# Substitutions in a minibinder against an Smr/MutS family protein

The target is an Smr/MutS family protein from Ruminococcus.

Target sequence: MSSGIIEIDLKGMRTEEAKEAIDQQLSRMSGSDYRLRVFHGLDKGINIRDMIYDEYTYGQHPRIIRVEHGWNGGITELVLKDY

Starting binder sequence: MDVDNLDDLRELANFLADIAAAFRAADGDDAAIDAIVGDPEHERLFGQVVDAFSELRKKDARGELSPAQQALYDYMSDTGDEINEYYREYLRRQ

Every structure here, like every gain, loss or lack of change in binding, is computed rather than measured.

## F23S and L91D

Would the F23S, L91D variant bind less well than the starting design? Yes, it is predicted to bind far less well.

In the starting binder, F23 on helix 1 rests against target W71, and L91 on helix 4 against target R37. The variant cannot be placed reliably on the target. Trading two hydrophobic side chains for small polar ones probably removes useful packing, though their effects cannot be separated. The starting design remains the running best.

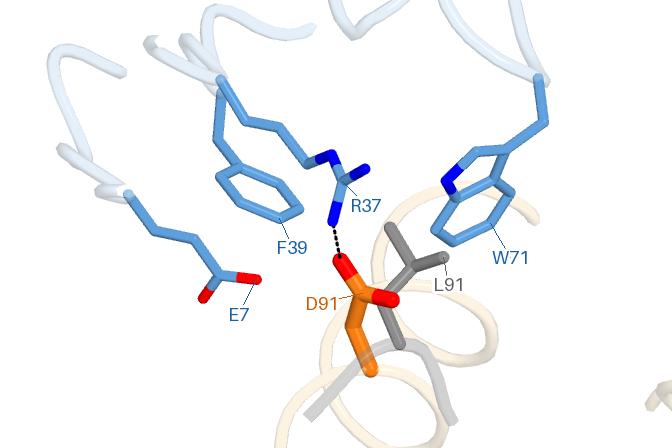
Binder L91D near target E7, R37, F39 and W71, with the old side chain in gray, the new one in orange and target residues in blue. In every panel, a dashed line is a polar contact in that particular model; the text goes by what most predictions agree on, which may be fewer bonds.

## F46P and E85N

What is the net effect of F46P with E85N? A large predicted loss in binding, so neither is kept.

Binder F46 on helix 3 contacts target L42, W71 and N72, while E85 on helix 4 forms a salt bridge with target K11, close to the like-charged D9. No dependable bound arrangement emerges for the variant. Proline removes the aromatic ring and tends to disrupt helices, making it a plausible cause, but E85N may contribute.

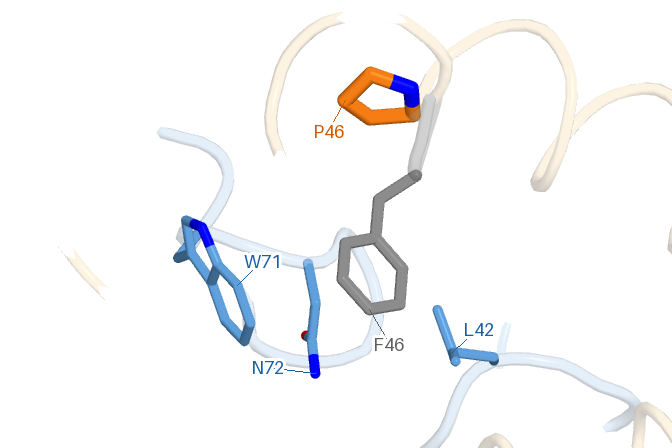
Binder F46P, laid onto the earlier design's pose, beside target L42, W71 and N72.

## V50L and A61K

True or false: V50L with A61K makes a weaker binder? False, the predicted binding is stronger.

On binder helix 3, V50 touches target I46, whereas the longer L50 meets target L42 and G73. Leucine may fit this nonpolar patch better. Position 61, on the same helix, makes no lasting target contact as alanine or lysine, although its contribution cannot be excluded. Both substitutions enter the running best.

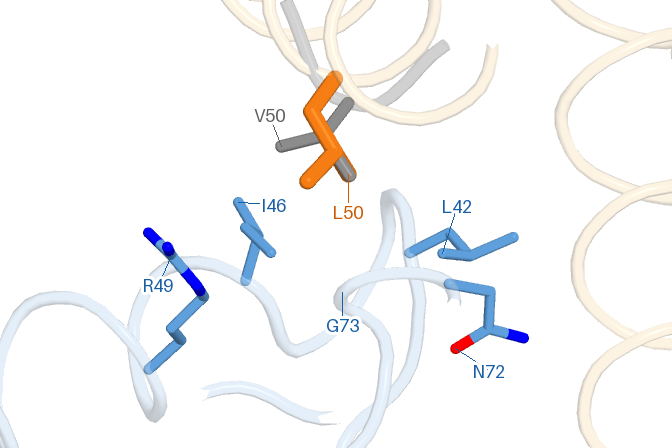
Binder V50L among target L42, I46, R49, N72 and G73.

## V37L and R57I

Can you tell whether V37L with R57I improves or worsens binding? The pair worsens it in the prediction and is dropped.

Binder V37 on helix 2 lies against target W71 and hydrogen-bonds to it through the binder backbone; L37 retains only the packing. On helix 3, R57 forms a salt bridge with target D43, but I57 merely grazes D43 and K44. Binder Y73 also loses its hydrogen bond to D43. Lost polar contacts at either site could explain the decline.

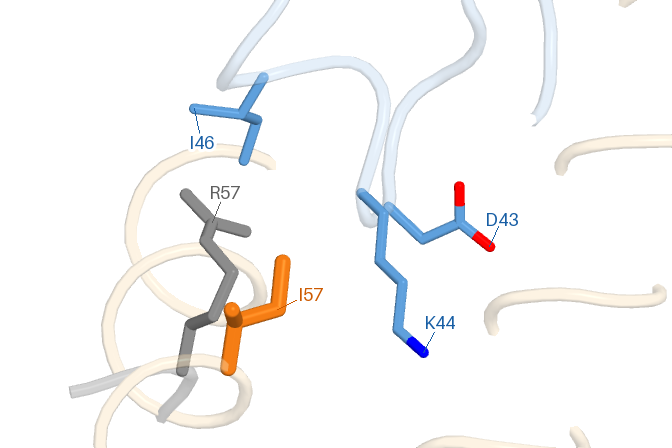
Binder R57I near target D43, K44 and I46.

## F53N

Would the F53N variant bind less well than the running best? Yes, its computed binding is much weaker, and it is set aside.

Binder F53 on helix 3 lies against target L42 and D43. The smaller, polar asparagine only brushes target L42 and I46. Salt bridges from binder R57 to target D43 and from binder R88 to target E7 also disappear, suggesting that the ring helps seat the wider interface.

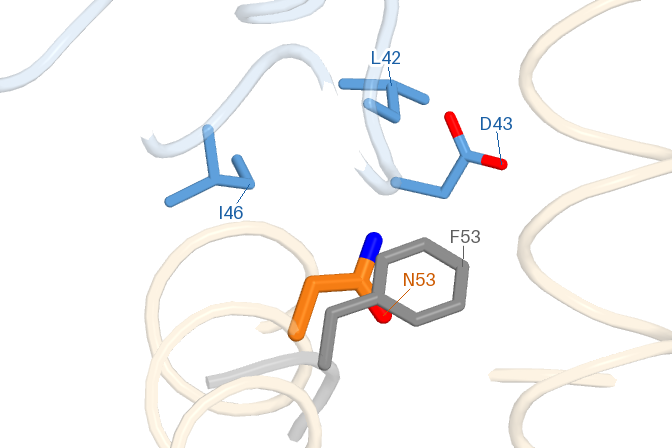
Binder F53N beside target L42, D43 and I46.

## E85Y

What is the net effect when the running best acquires E85Y? A predicted loss in binding, so glutamate stays.

In the current running best, E85 on helix 4 has no persistent contact with the target, and tyrosine makes none either. The substitution removes a charge and adds bulk, but the contacts do not explain the loss.

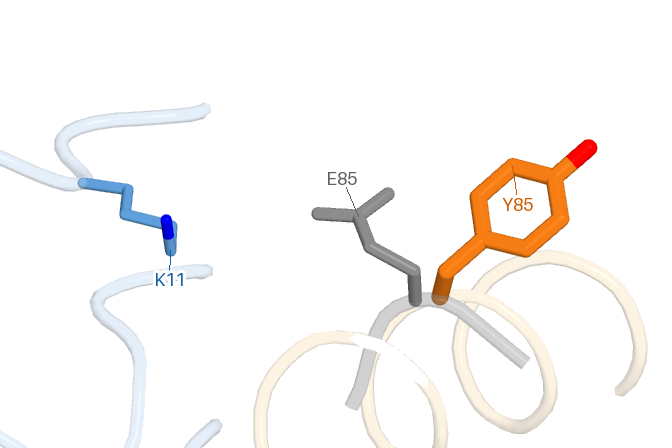
Binder E85Y with target K11.

## N84A

True or false: N84A weakens binding? True, the prediction is far weaker, and asparagine is retained.

Binder N84 on helix 4 hydrogen-bonds to target N72 and to the backbone of G74, which it also nestles against. Alanine's methyl group cannot make those bonds, and the variant finds no convincing position on the target. The amide appears to be an important anchor to this target loop.

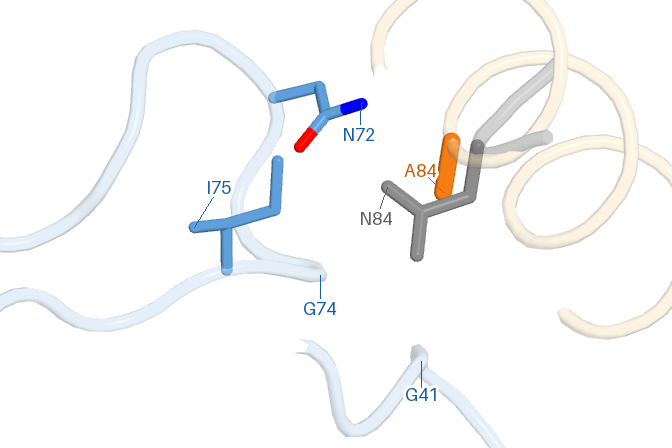
Binder N84A among target G41, N72, G74 and I75.

## F53L and L91Y

Does F53L with L91Y improve or worsen binding? It is predicted to worsen it greatly, and neither goes forward.

In the running best, F53 contacts target L42 and D43, and L91 contacts target R37 and F39. The variant's placement is too uncertain to assign new contacts. Leucine may cover the first patch poorly, or tyrosine may crowd the second; the pair cannot tell us which.

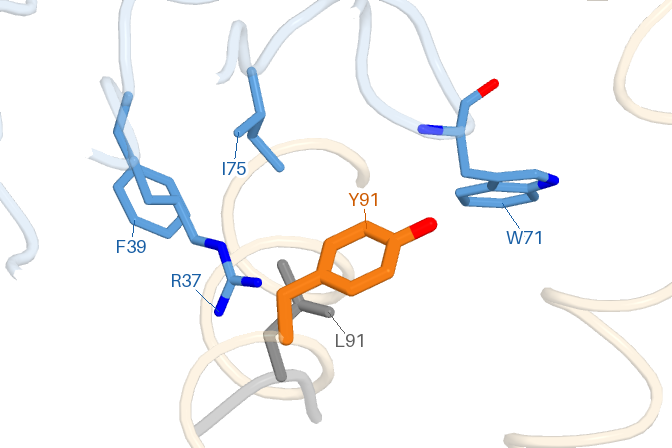
Binder L91Y, laid onto the earlier design's pose, near target R37, F39, W71 and I75.

## D74E

Would the D74E variant bind less well than the running best? No, it is expected to bind better.

This substitution on binder helix 4 keeps the negative charge and lengthens the side chain by one carbon. Neither residue holds a steady contact with the target, but binder N84 gains packing against target L42. Glutamate generally suits helices better than aspartate, so an indirect effect on the helix is possible. D74E joins V50L and A61K in the running best.

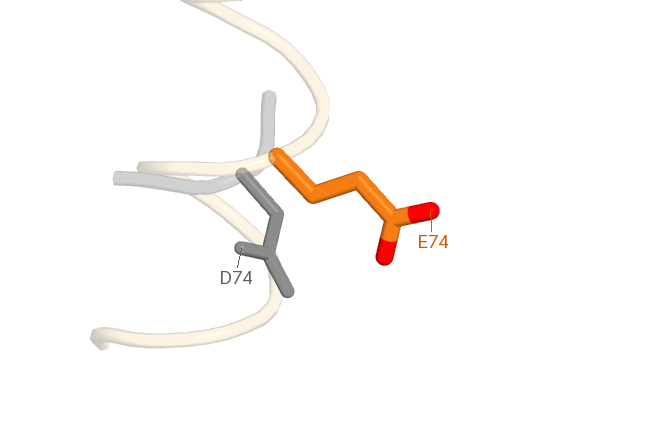
Binder D74E, with no target residue close enough to be drawn.

## F53M and D60E

What is the net effect of F53M together with D60E? A large loss in modelled binding, leaving the running best unchanged.

Binder M53 still touches target L42 and D43, as phenylalanine does, and position 60 on helix 3 has no regular target partner in either form. However, binder R57 exchanges its salt bridge with target D43 for packing against K44, and binder N84 loses contact with target L42. These changes elsewhere may account for the loss.

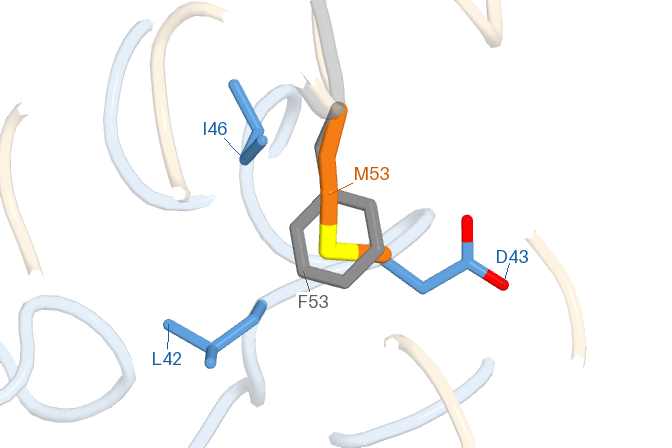
Binder F53M beside target L42, D43 and I46.

## F53M

True or false: F53M alone makes a weaker binder? True, it is predicted to be far weaker and is also discarded.

Here binder M53 keeps target L42 but loses D43. The salt bridge from binder R57 to D43 goes again, and binder F46 and N84 both lose contact with L42. D60E is therefore unnecessary for a large decline. Although hydrophobic, flexible methionine apparently cannot support the neighboring contacts as a flat, rigid ring does.

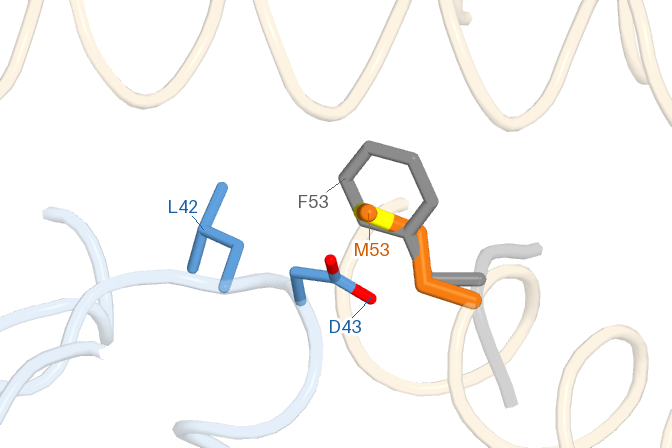
Binder F53M with target L42 and D43.

## V37I and N84T

Can you tell whether V37I with N84T helps or harms binding? It harms predicted binding severely, so both are left behind.

Binder I37 preserves valine's packing and backbone hydrogen bond with target W71. Binder T84 still bonds to target N72 and touches G74, but lacks asparagine's bond to the G74 backbone and its packing against L42 and I75. A new hydrogen bond from binder R57 to the target D43 backbone does not compensate. Threonine's shorter reach is the likelier cause, consistent with N84A, though V37I is not cleared.

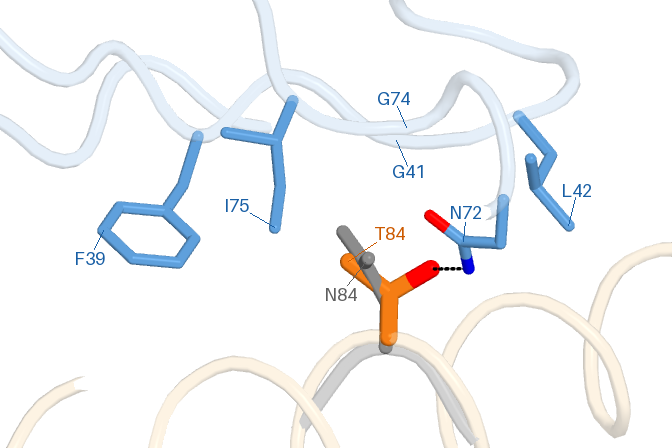
Binder N84T among target F39, G41, L42, N72, G74 and I75.

## R92E

Would the R92E variant bind less well than the running best? Yes, less well by prediction, so arginine stays.

Binder R92 on helix 4 lies against target E7 and forms a salt bridge with it. Glutamate instead puts a negative charge beside E7, and binder R88 loses its own bridge to that residue. Replacing attraction with repulsion probably explains the decline.

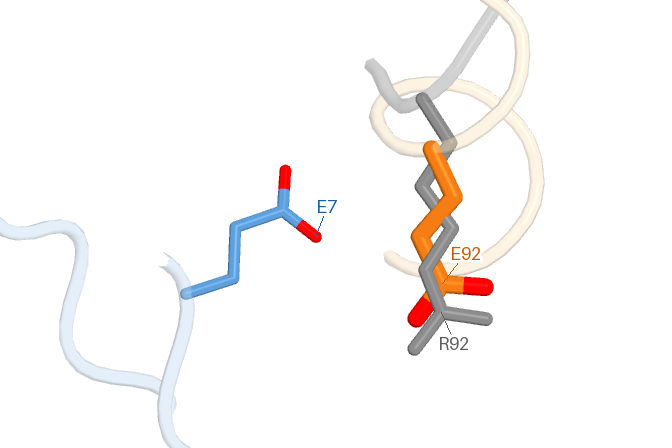
Binder R92E beside target E7.

## L50W

What is the net effect of L50W? A large computed loss in binding, and leucine is kept.

Binder L50 touches target L42 and G73; tryptophan keeps these and adds H40, I46 and R49. Yet binder R57 loses its salt bridge to target D43. Binder E85 also no longer sits near the like-charged target D9. The bulky ring may shift the binder's seating, showing that more contact need not mean a better fit.

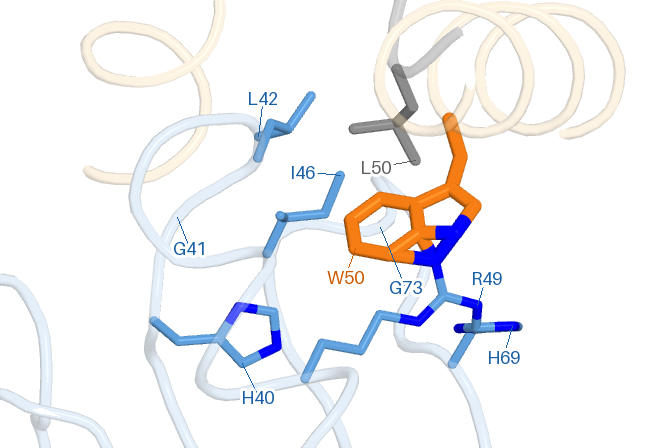
Binder L50W among target residues including H40, L42, I46, R49 and G73.

## N14D

True or false: N14D makes a weaker binder? False; its predicted binding barely shifts.

Position 14 on binder helix 1 has no sustained target contact as either asparagine or aspartate. That probably explains why a similarly sized residue with an added charge is tolerated. The substitution is not carried forward.

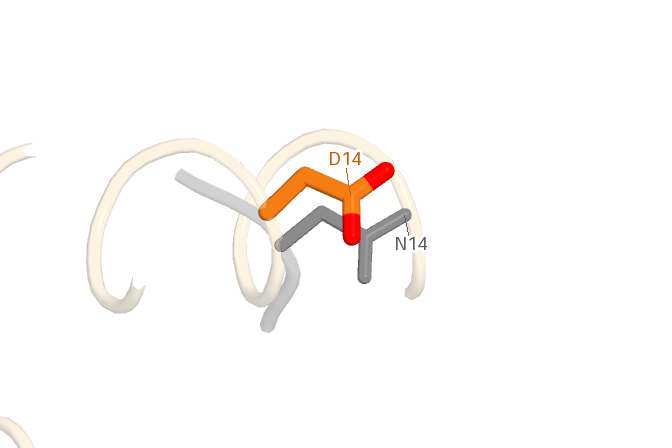
Binder N14D, with no target residue near enough to show.

## F23Y and L50A

Does F23Y with L50A improve or worsen binding? It sharply worsens the predicted binding, and the running best stands.

Binder F23 normally meets target W71, while L50 meets target L42 and G73. The variant yields no trustworthy bound structure. Alanine could leave a gap, and tyrosine's hydroxyl could be awkward beside W71, but neither substitution is tested alone.

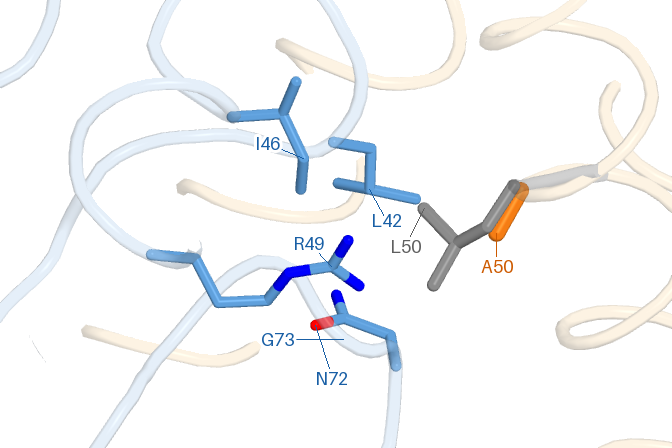
Binder L50A, laid onto the earlier design's pose, near target L42, I46, R49, N72 and G73.

## Y87W and L91Q

Would the Y87W, L91Q variant bind less well than the running best? Yes, it is modelled to bind far less well and is not adopted.

On binder helix 4, Y87 rests against target W71 and I75, and L91 against target R37 and F39. Where the variant would sit is unresolved. Tryptophan's extra bulk, glutamine's polarity or both may disturb this packing.

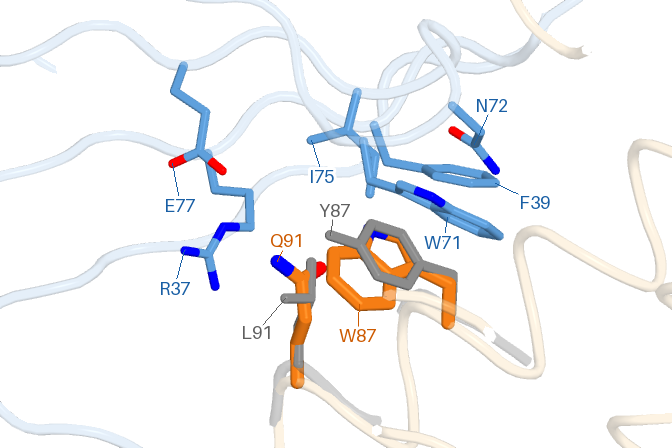
Binder Y87W and L91Q near target R37, F39, W71, N72, I75 and E77.

## What this target wants from a binder

The best design overall carries V50L, A61K and D74E. It is predicted to bind far better than the start, with a confidently modelled interface.

Final binder sequence: MDVDNLDDLRELANFLADIAAAFRAADGDDAAIDAIVGDPEHERLFGQVLDAFSELRKKDKRGELSPAQQALYEYMSDTGDEINEYYREYLRRQ

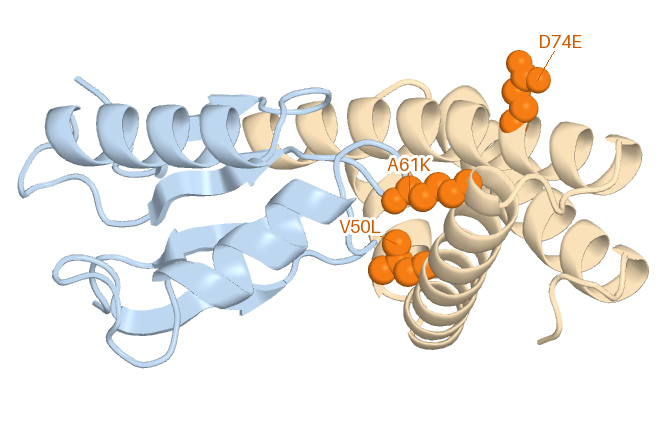
The whole final complex, with the target pale blue, the binder pale orange and the side chains changed by V50L, A61K and D74E as orange spheres.

Around target L42, the predictions favor closely fitting hydrophobic side chains: binder F46, a medium-sized leucine at 50 and phenylalanine at 53, where even methionine falls short. Target W71 is surrounded by binder F23, I36, V37, E43, F46 and Y87, while binder L91 covers target R37 and F39. Individual preferences there are less certain, because these positions change only in pairs or not at all.

The favored polar contacts include asparagine at binder 84, bonding to target N72 and the G74 backbone. Target D43 is met by binder R57 and the hydroxyl-bearing Y73 and S77. Positive charge suits the target's acidic strand residues, with binder R88 pairing with E7 and D9, and R92 with E7. Glutamate is favored over aspartate at binder 74 and over tyrosine at 85, where it pairs with target K11 in the final model.

The predictions argue against losing the ring at binder 53 or the amide at 84, enlarging 50 to tryptophan, and placing a negative charge beside target E7.